The target is N-(5'-phosphoribosyl)anthranilate isomerase from Bacillaceae.

Target sequence: MSRTSRTKIKFCGNKSLQDYEASVKSGADFIGFVFAESKRQVQPEEVAKWVAYLPPGKKRLVGIFVNQRIEEILQAVQTVPLDIVQCHGDENLSFIKELKSKSDVDVWKVIHHDDETSVKKLELFTGVIDGFVIDKKVGNQFGGTGTSFNWTHIPLYDRVATQYDLPYLIAGGINVETLPELFPYSPQGIDLSSGIEENFTKSKDKINQIERMVREHDKRTNTR

Starting minibinder: NEDFRRTLQGYLQDFLDIADPADLGNDRQRRAMRRAYRRARWFVERLGPGDLALFRRLAALYIR

Predicted complex (target, then binder):
């Protein structure tokens, strides 16, 4: 992840070649695929066909998993040239250590924000993870709810990220309407799934609009 | 396809840039090198056996 004033962008939940094409042709830094059970679930073999057809260039490929076996994750990493494994479930420290000992991927942990004490969960992982994603906790569901956590709590995570030199992304409920409310916190990066979709398909128009808004924000923070 | 070969050339160049022996002093750099190799190999395998053999010979100069 980067420190600078260029906000990183992840487009996640790509569930078809059409979605992938829109994301790979965008200005995104990360392209995400959900390999866990969800309405956006894809199979590694499907994604491999898309990647071979339309290579990602410098964009990093992110696989999202929820409490899945390490052997299944390793197989996906070989099937699709994943750069990053995003652990979106209850994966503990020993799981992440084992995953990193058996693969070359960067590992991101998702922190499910409930209240201001949730940042303590992040501190358990700071020694082994390569980055983290903050998303809203919704009951027993993991990811993909489209709702935002209380963004006034972002500074708690930003302080830890700065202390441990960890990149991070803000996920959940980010779209054209909510993004202006996020900008005052100047997050290192953002992660969008449903917020760039029209009729359950990635929308080039929404993607372009998000990119314009982010780059205009970056420009204002980089002036002077 | 030409886009495929151009991407492969980029990944091979990334691999060569990372594989400087003087820079392989820490685990993070070694993992990044292995990742770059895996990504490049993934694309090379889809070009054919001759290209894979060439890639392996080039990689052996740096991974040894």
């Amino acid at each position: 992840m980067s420190r600078t004033s260029r906000t990183k962008i992840k487009f996640c939940g790509n569930k078809s070649l059409q979605d992938y094409e829109a994301s790979v042709k965008s200005g995104a830094d990360f392209i995400g695929f959900v390999f866990a059970e969800s309405k956006r679930q894809v199979q590694p073999e499907e994604v491999a066909k898309w990647v071979a057809y339309l290579p990602p260039g410098k964009k990093r490929l992110v696989g999202i998993f929820v409490n899945q076996r390490i052997e299944e994750i390793l197989q996906a990493v070989q099937t699709v040239p994943l750069d990053i494994v995003q652990c979106h479930g209850d994966e503990n420290l020993s799981f992440i250590k084992e995953l990193k000992s058996k693969s070359d991927v960067d590992v991101w942990k998702v922190i499910h924000h409930d209240d201001e004490t949730s940042v303590k969960k992040l501190e358990l992982f700071t020694g082994v993870i390569d980055g983290f994603v903050i998303d809203k906790k919704v009951g027993n569901q993991f990811g993909g709810t489209g709702t935002s956590f209380n963004w006034t709590h972002i500074p708690l995570y930003d302080r830890v990220a700065t202390q441990y030199d960890l990149p991070y992304l803000i996920a959940g409920g980010i779209n054209v309407e909510t993004l202006p409310e996020l900008f005052p916190y100047s997050p290192q990066g953002i992660d969008l799934s449903s917020g760039i979709e029209e009729n359950f398909t990635k929308s080039k128009d929404k993607i372009n609009q998000i990119e314009r808004m982010v780059r205009e924000h970056d420009k204002r923070t980089n002036t002077r | 396809n030409e886009d495929f070969r151009r991407t492969l050339q980029g990944y091979l160049q990334d691999f060569l840039d990372i594989a400087d022996p003087a820079d392989l002093g820490n685990d993070r750099q070694r993992r990044a090198m292995r990742r770059a190799y895996r990504r490049a190999r993934w694309f090379v395998e889809r070009l054919g056996p001759g290209d894979l053999a060439l890639f392996r010979r080039l990689a052996a100069l740096y991974i040894r």

All structures and binding outcomes described here were predicted by computation, and none was measured.

## Mutant 1

L8A + W42F ranked far higher than the starting design and became the baseline. On the binder's second helix, F42 gave up tryptophan's hydrogen bond to the target's T79 backbone but still rested against A48, V51, A52 and P81. The smaller ring may suit this nonpolar patch, although L8A, on the first helix and without lasting target contact, could also have contributed.

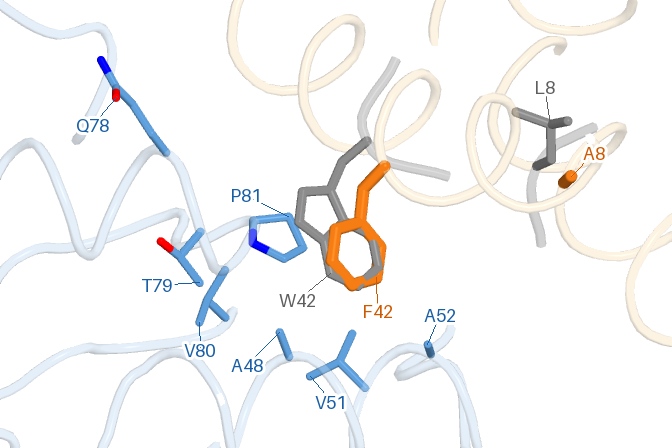
W42F and L8A with target A48, V51, A52, T79 and P81; old side chains are gray, new ones orange and target residues blue. Here and below, any dashes link polar atoms that lie close in one sampled model; a bond that most other predictions lack is treated as absent in the text.

## Mutant 2

With F4G + Y11F, computed binding went down sharply. Removing the tyrosine hydroxyl cost a hydrogen bond to the target's G57 backbone, and packing against P55 disappeared too. Binder F4 had only grazed target A52, but glycine there may have loosened the first helix.

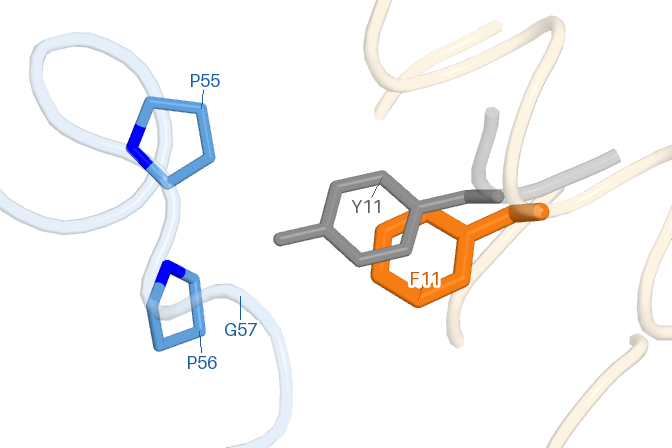
Y11F beside target P55, P56 and G57.

## Mutant 3

The predicted effect of Y11I + R39L was strongly negative, and the binder could not be placed reliably. R39 had formed a salt bridge with target D83 and hydrogen bonds to the G57 and K59 backbone, the same loop that binder Y11 held. Neither aliphatic side chain can supply those polar interactions.

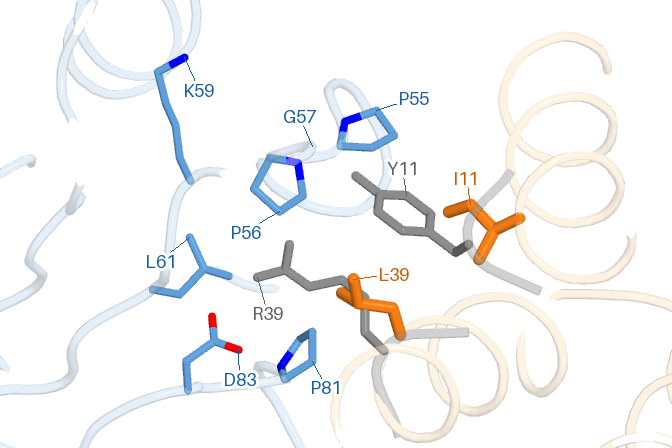
R39L and Y11I with target P55, G57, K59 and D83.

## Mutant 4

R31K + R34P ranked far lower than the baseline. R31 had paired with target D106 and D130, whereas K31 found no lasting partner here. P34 still touched target D104, but proline lacks the backbone NH that helices rely on and may have distorted the second helix.

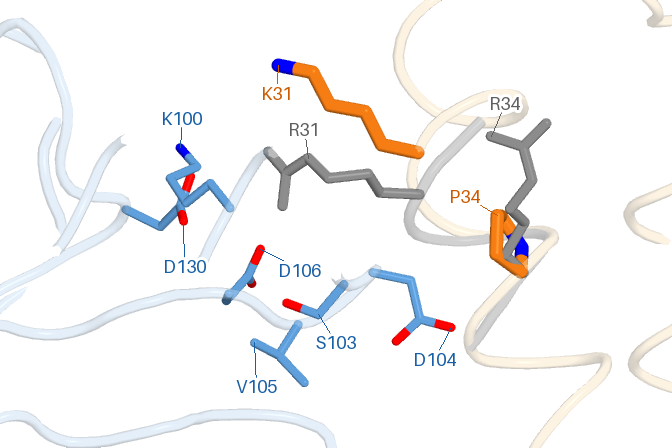
R31K and R34P near target D104, D106 and D130.

## Mutant 5

Computed binding went up with R34M + R35Q, and both edits entered the baseline. M34 preserved the packing against target D104. Q35 traded a salt bridge with target D106 for hydrogen bonds to D106, R60 and the D83 backbone. Removing a positive charge beside target R60 may have helped, but the gain could equally have come from methionine.

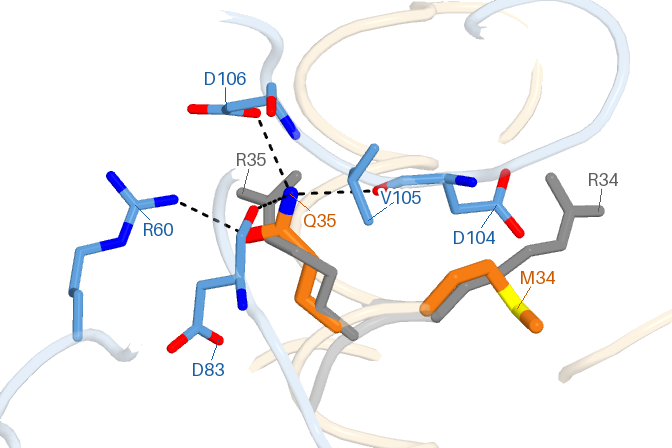
R35Q and R34M with target R60, D83, D104 and D106.

## Mutant 6

F4D + R39D had a large negative predicted effect, leaving no dependable binding geometry. Aspartate at 39 would face target D83 with a like charge, probably turning attraction into repulsion. Position 4 had little contact to lose.

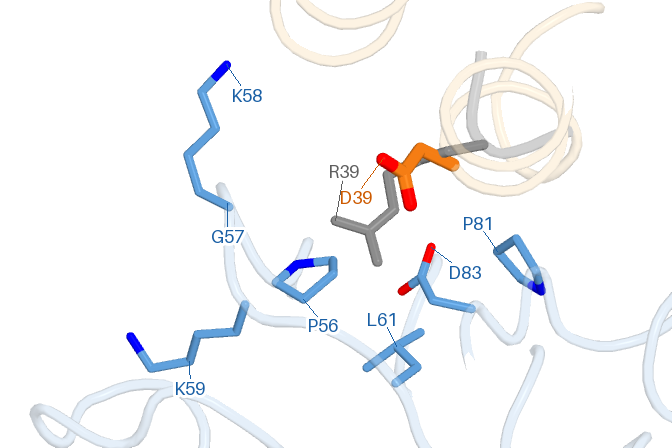
R39D, laid onto the earlier design's pose, near target G57, K59 and D83.

## Mutant 7

Q35R + R39K ranked much lower. R35 recovered its salt bridge with target D106, while binder R31 lost its own to that residue. K39 still paired with target D83 but no longer bonded to the G57 and K59 backbone. This suggests that position 39 needs arginine's branched set of hydrogen bond donors as well as its charge.

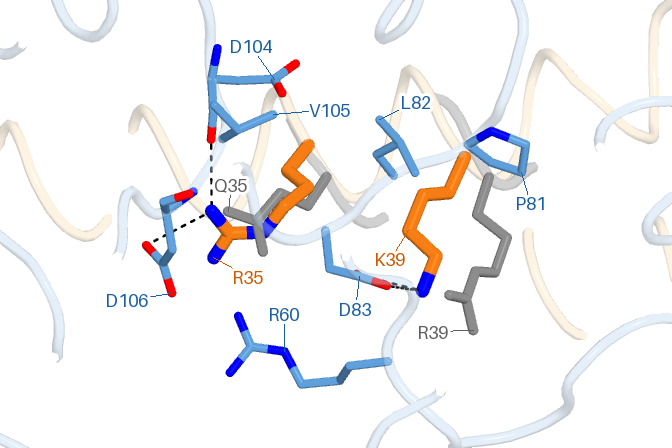
Q35R and R39K with target R60, P81, D83 and D106.

## Mutant 8

A8P + Q29S sent computed binding steeply down. Neither position made steady contact with the target before or after, yet binder T7 lost its packing on target P55, as did binder Y11 on target G57. Proline plausibly disturbed the first helix, which presents both residues.

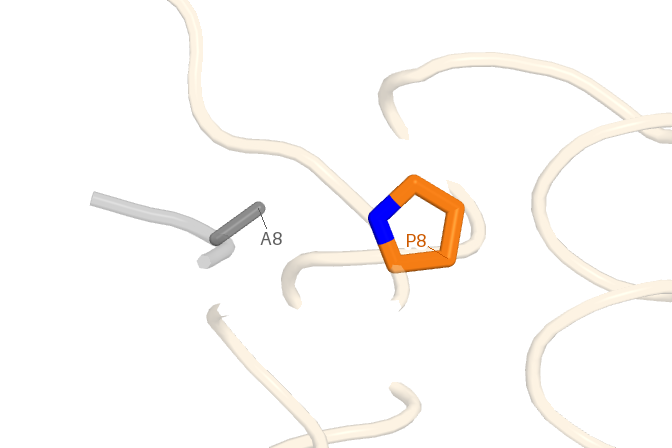
A8P, with the old binder laid onto the new pose and no target residue near enough to draw.

## Mutant 9

For Y11R + M34E, the predicted effect was strongly negative. R11 retained the hydrogen bond to target G57 but lost the ring's packing against that loop. E34 brought a negative charge beside target D104. Either change could explain the drop.

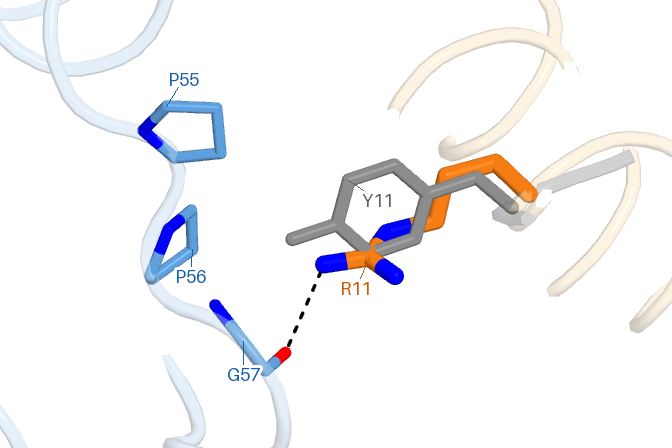
Y11R beside target P55, P56 and G57.

## Mutant 10

R31N + R46G ranked far lower, with no trustworthy model of the complex. Short, neutral asparagine cannot reproduce R31's salt bridges to target D106 and D130. R46 had only brushed target A48 and A52, so any harm from glycine more likely came through helix flexibility.

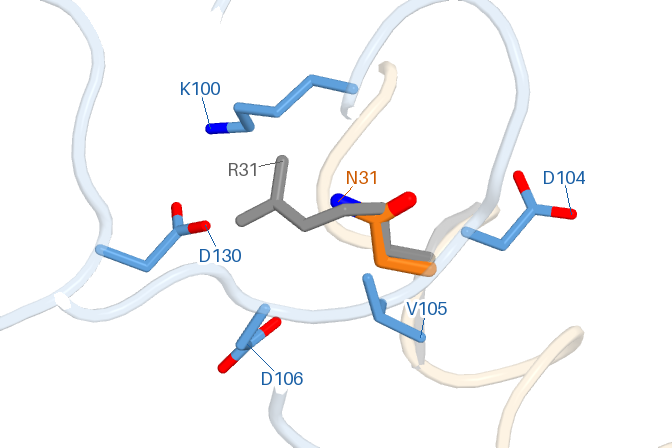
R31N, laid onto the earlier design's pose, near target D104, D106 and D130.

## Mutant 11

Computed binding went far down with F4I + R31E + R39K. I4 remained at the fringe of the interface. E31 lost the salt bridges to target D106 and D130, and K39 again held target D83 without the backbone hydrogen bonds. Binder Y11 also lost its packing, so the damage was probably spread across several sites.

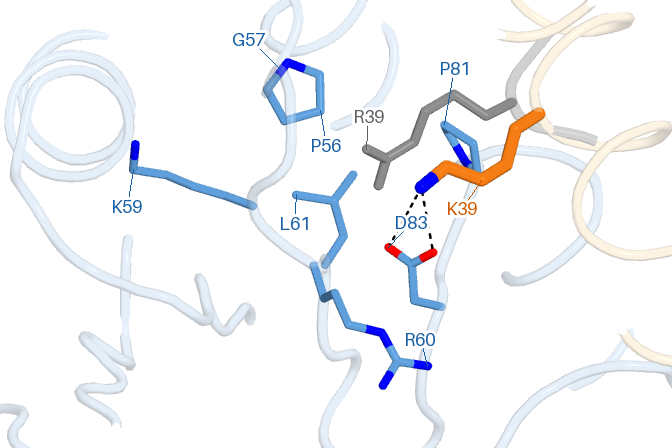
R39K with target G57, K59 and D83.

## Mutant 12

R30V + R31E ranked much lower, and its placement on the target was uncertain. R30 had no regular target partner, which makes the charge reversal at 31, facing target D104, D106 and D130, the likelier cause. Valine's poor fit to helices may have added to it.

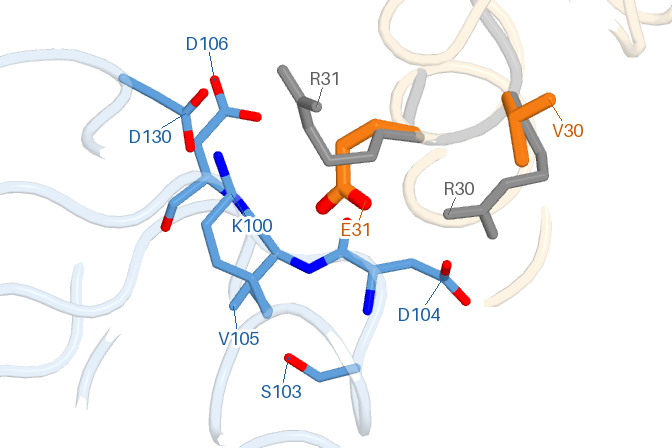
R31E and R30V, laid onto the earlier design's pose, near target D104, D106 and D130.

## Mutant 13

The predicted effect of L12V + D20R + Q35R was positive, making this the new baseline. R35 regained its salt bridge with target D106 despite the nearby R60, and binder R38 recovered its bonds to target D104 and the V77 backbone. V12 and R20 made no steady target contact, though indirect contributions are possible. Q35R also appeared in mutant 7, which points to R39K as the main liability there.

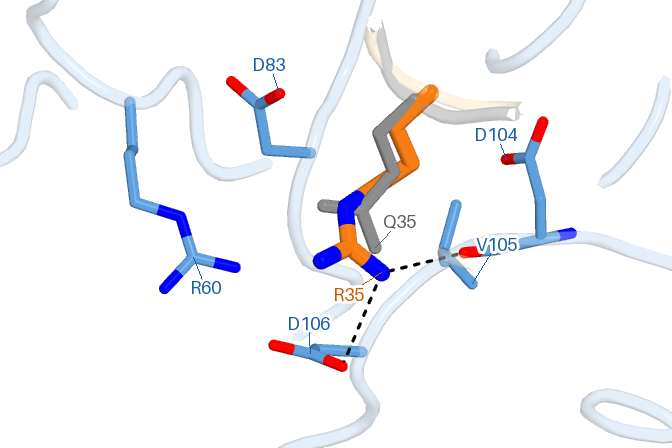
Q35R with target R60, D83, D104 and D106.

## Mutant 14

F4I + R31K left computed binding essentially unchanged and was not carried forward. I4 made no lasting contact. K31 lost arginine's salt bridges but bonded to the backbone of target K100 and S103, while binder R41 gained a hydrogen bond to target Q78. These contacts may have compensated, and the tolerance of lysine here implicates proline in mutant 4.

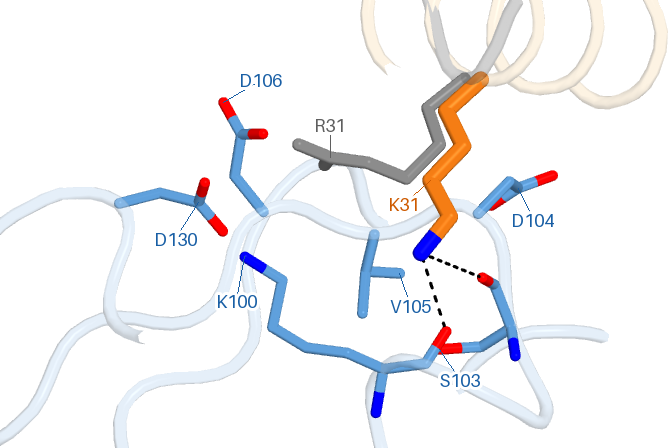
R31K near target K100, S103, D104 and D106.

## Mutant 15

M34F + R35W + F42H ranked far lower and yielded no reliable complex. Tryptophan cannot replace R35's salt bridge to target D106, and adjacent aromatics may have crowded the loop around D104. Histidine is also more polar than F42, probably a poor match for its nonpolar patch.

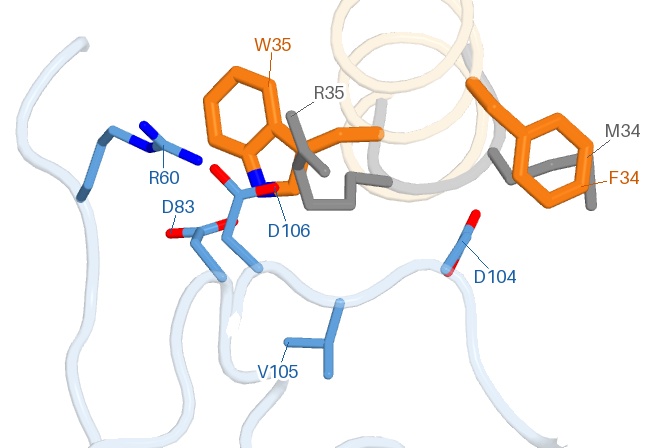
R35W and M34F with target R60, D83, D104 and D106.

## Mutant 16

With Y11H + R39W + F43I, computed binding went down heavily, and no convincing binding mode emerged. Y11 and F43 had both rested on target P55, while R39 had linked target D83 with the G57 and K59 backbone. All three edits altered residues holding the same loop, so their effects cannot be separated.

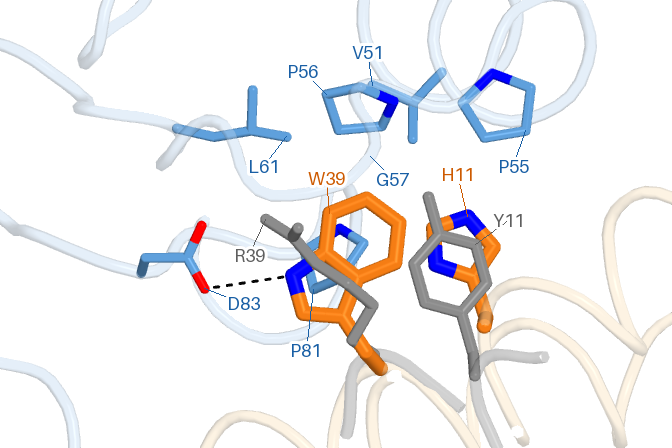
R39W and Y11H with target P55, G57, P81 and D83.

## What the predictions favor

The best design was mutant 13, which carried L8A + L12V + D20R + R34M + W42F and ranked far higher than the start, with a confidently predicted interface.

Final sequence: NEDFRRTAQGYVQDFLDIARPADLGNDRQRRAMMRAYRRARFFVERLGPGDLALFRRLAALYIR

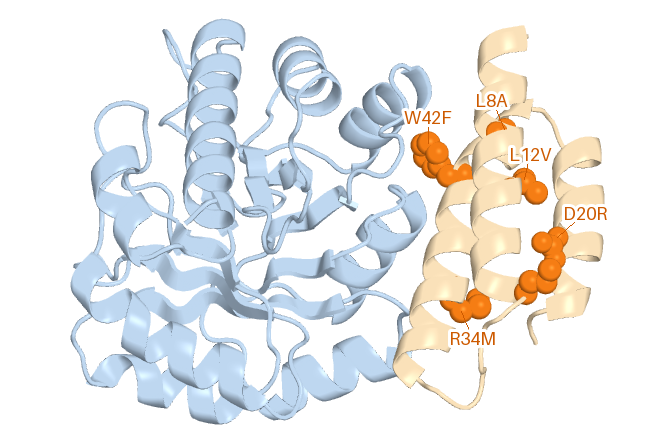
The final complex, with the target pale blue, the binder pale orange and side chains that differ from the start as orange spheres.

The predictions favor a positively charged second helix, with binder R31, R35, R38 and R39 facing target D83, D104, D106 and D130. Arginine looks most important at 39, where it also bonds to the target backbone; every mutant replacing it ranked far lower, although always alongside other edits. Position 31 could accommodate lysine, 35 arginine or glutamine, and 34 methionine.

Beside these charges, the models favor aromatic packing: F42 on target A48, V51, A52 and P81, F43 on target V51 and P55, and Y11 offering both ring and hydroxyl to the target's P55–G57 loop. Binder T7 and D14 add contacts with target P55 and K58, respectively.

The predictions argue against acidic residues at binder positions 31, 34 and 39, bulky aromatics in place of the interface arginines, and proline or glycine within the helices, even where they make little contact with the target.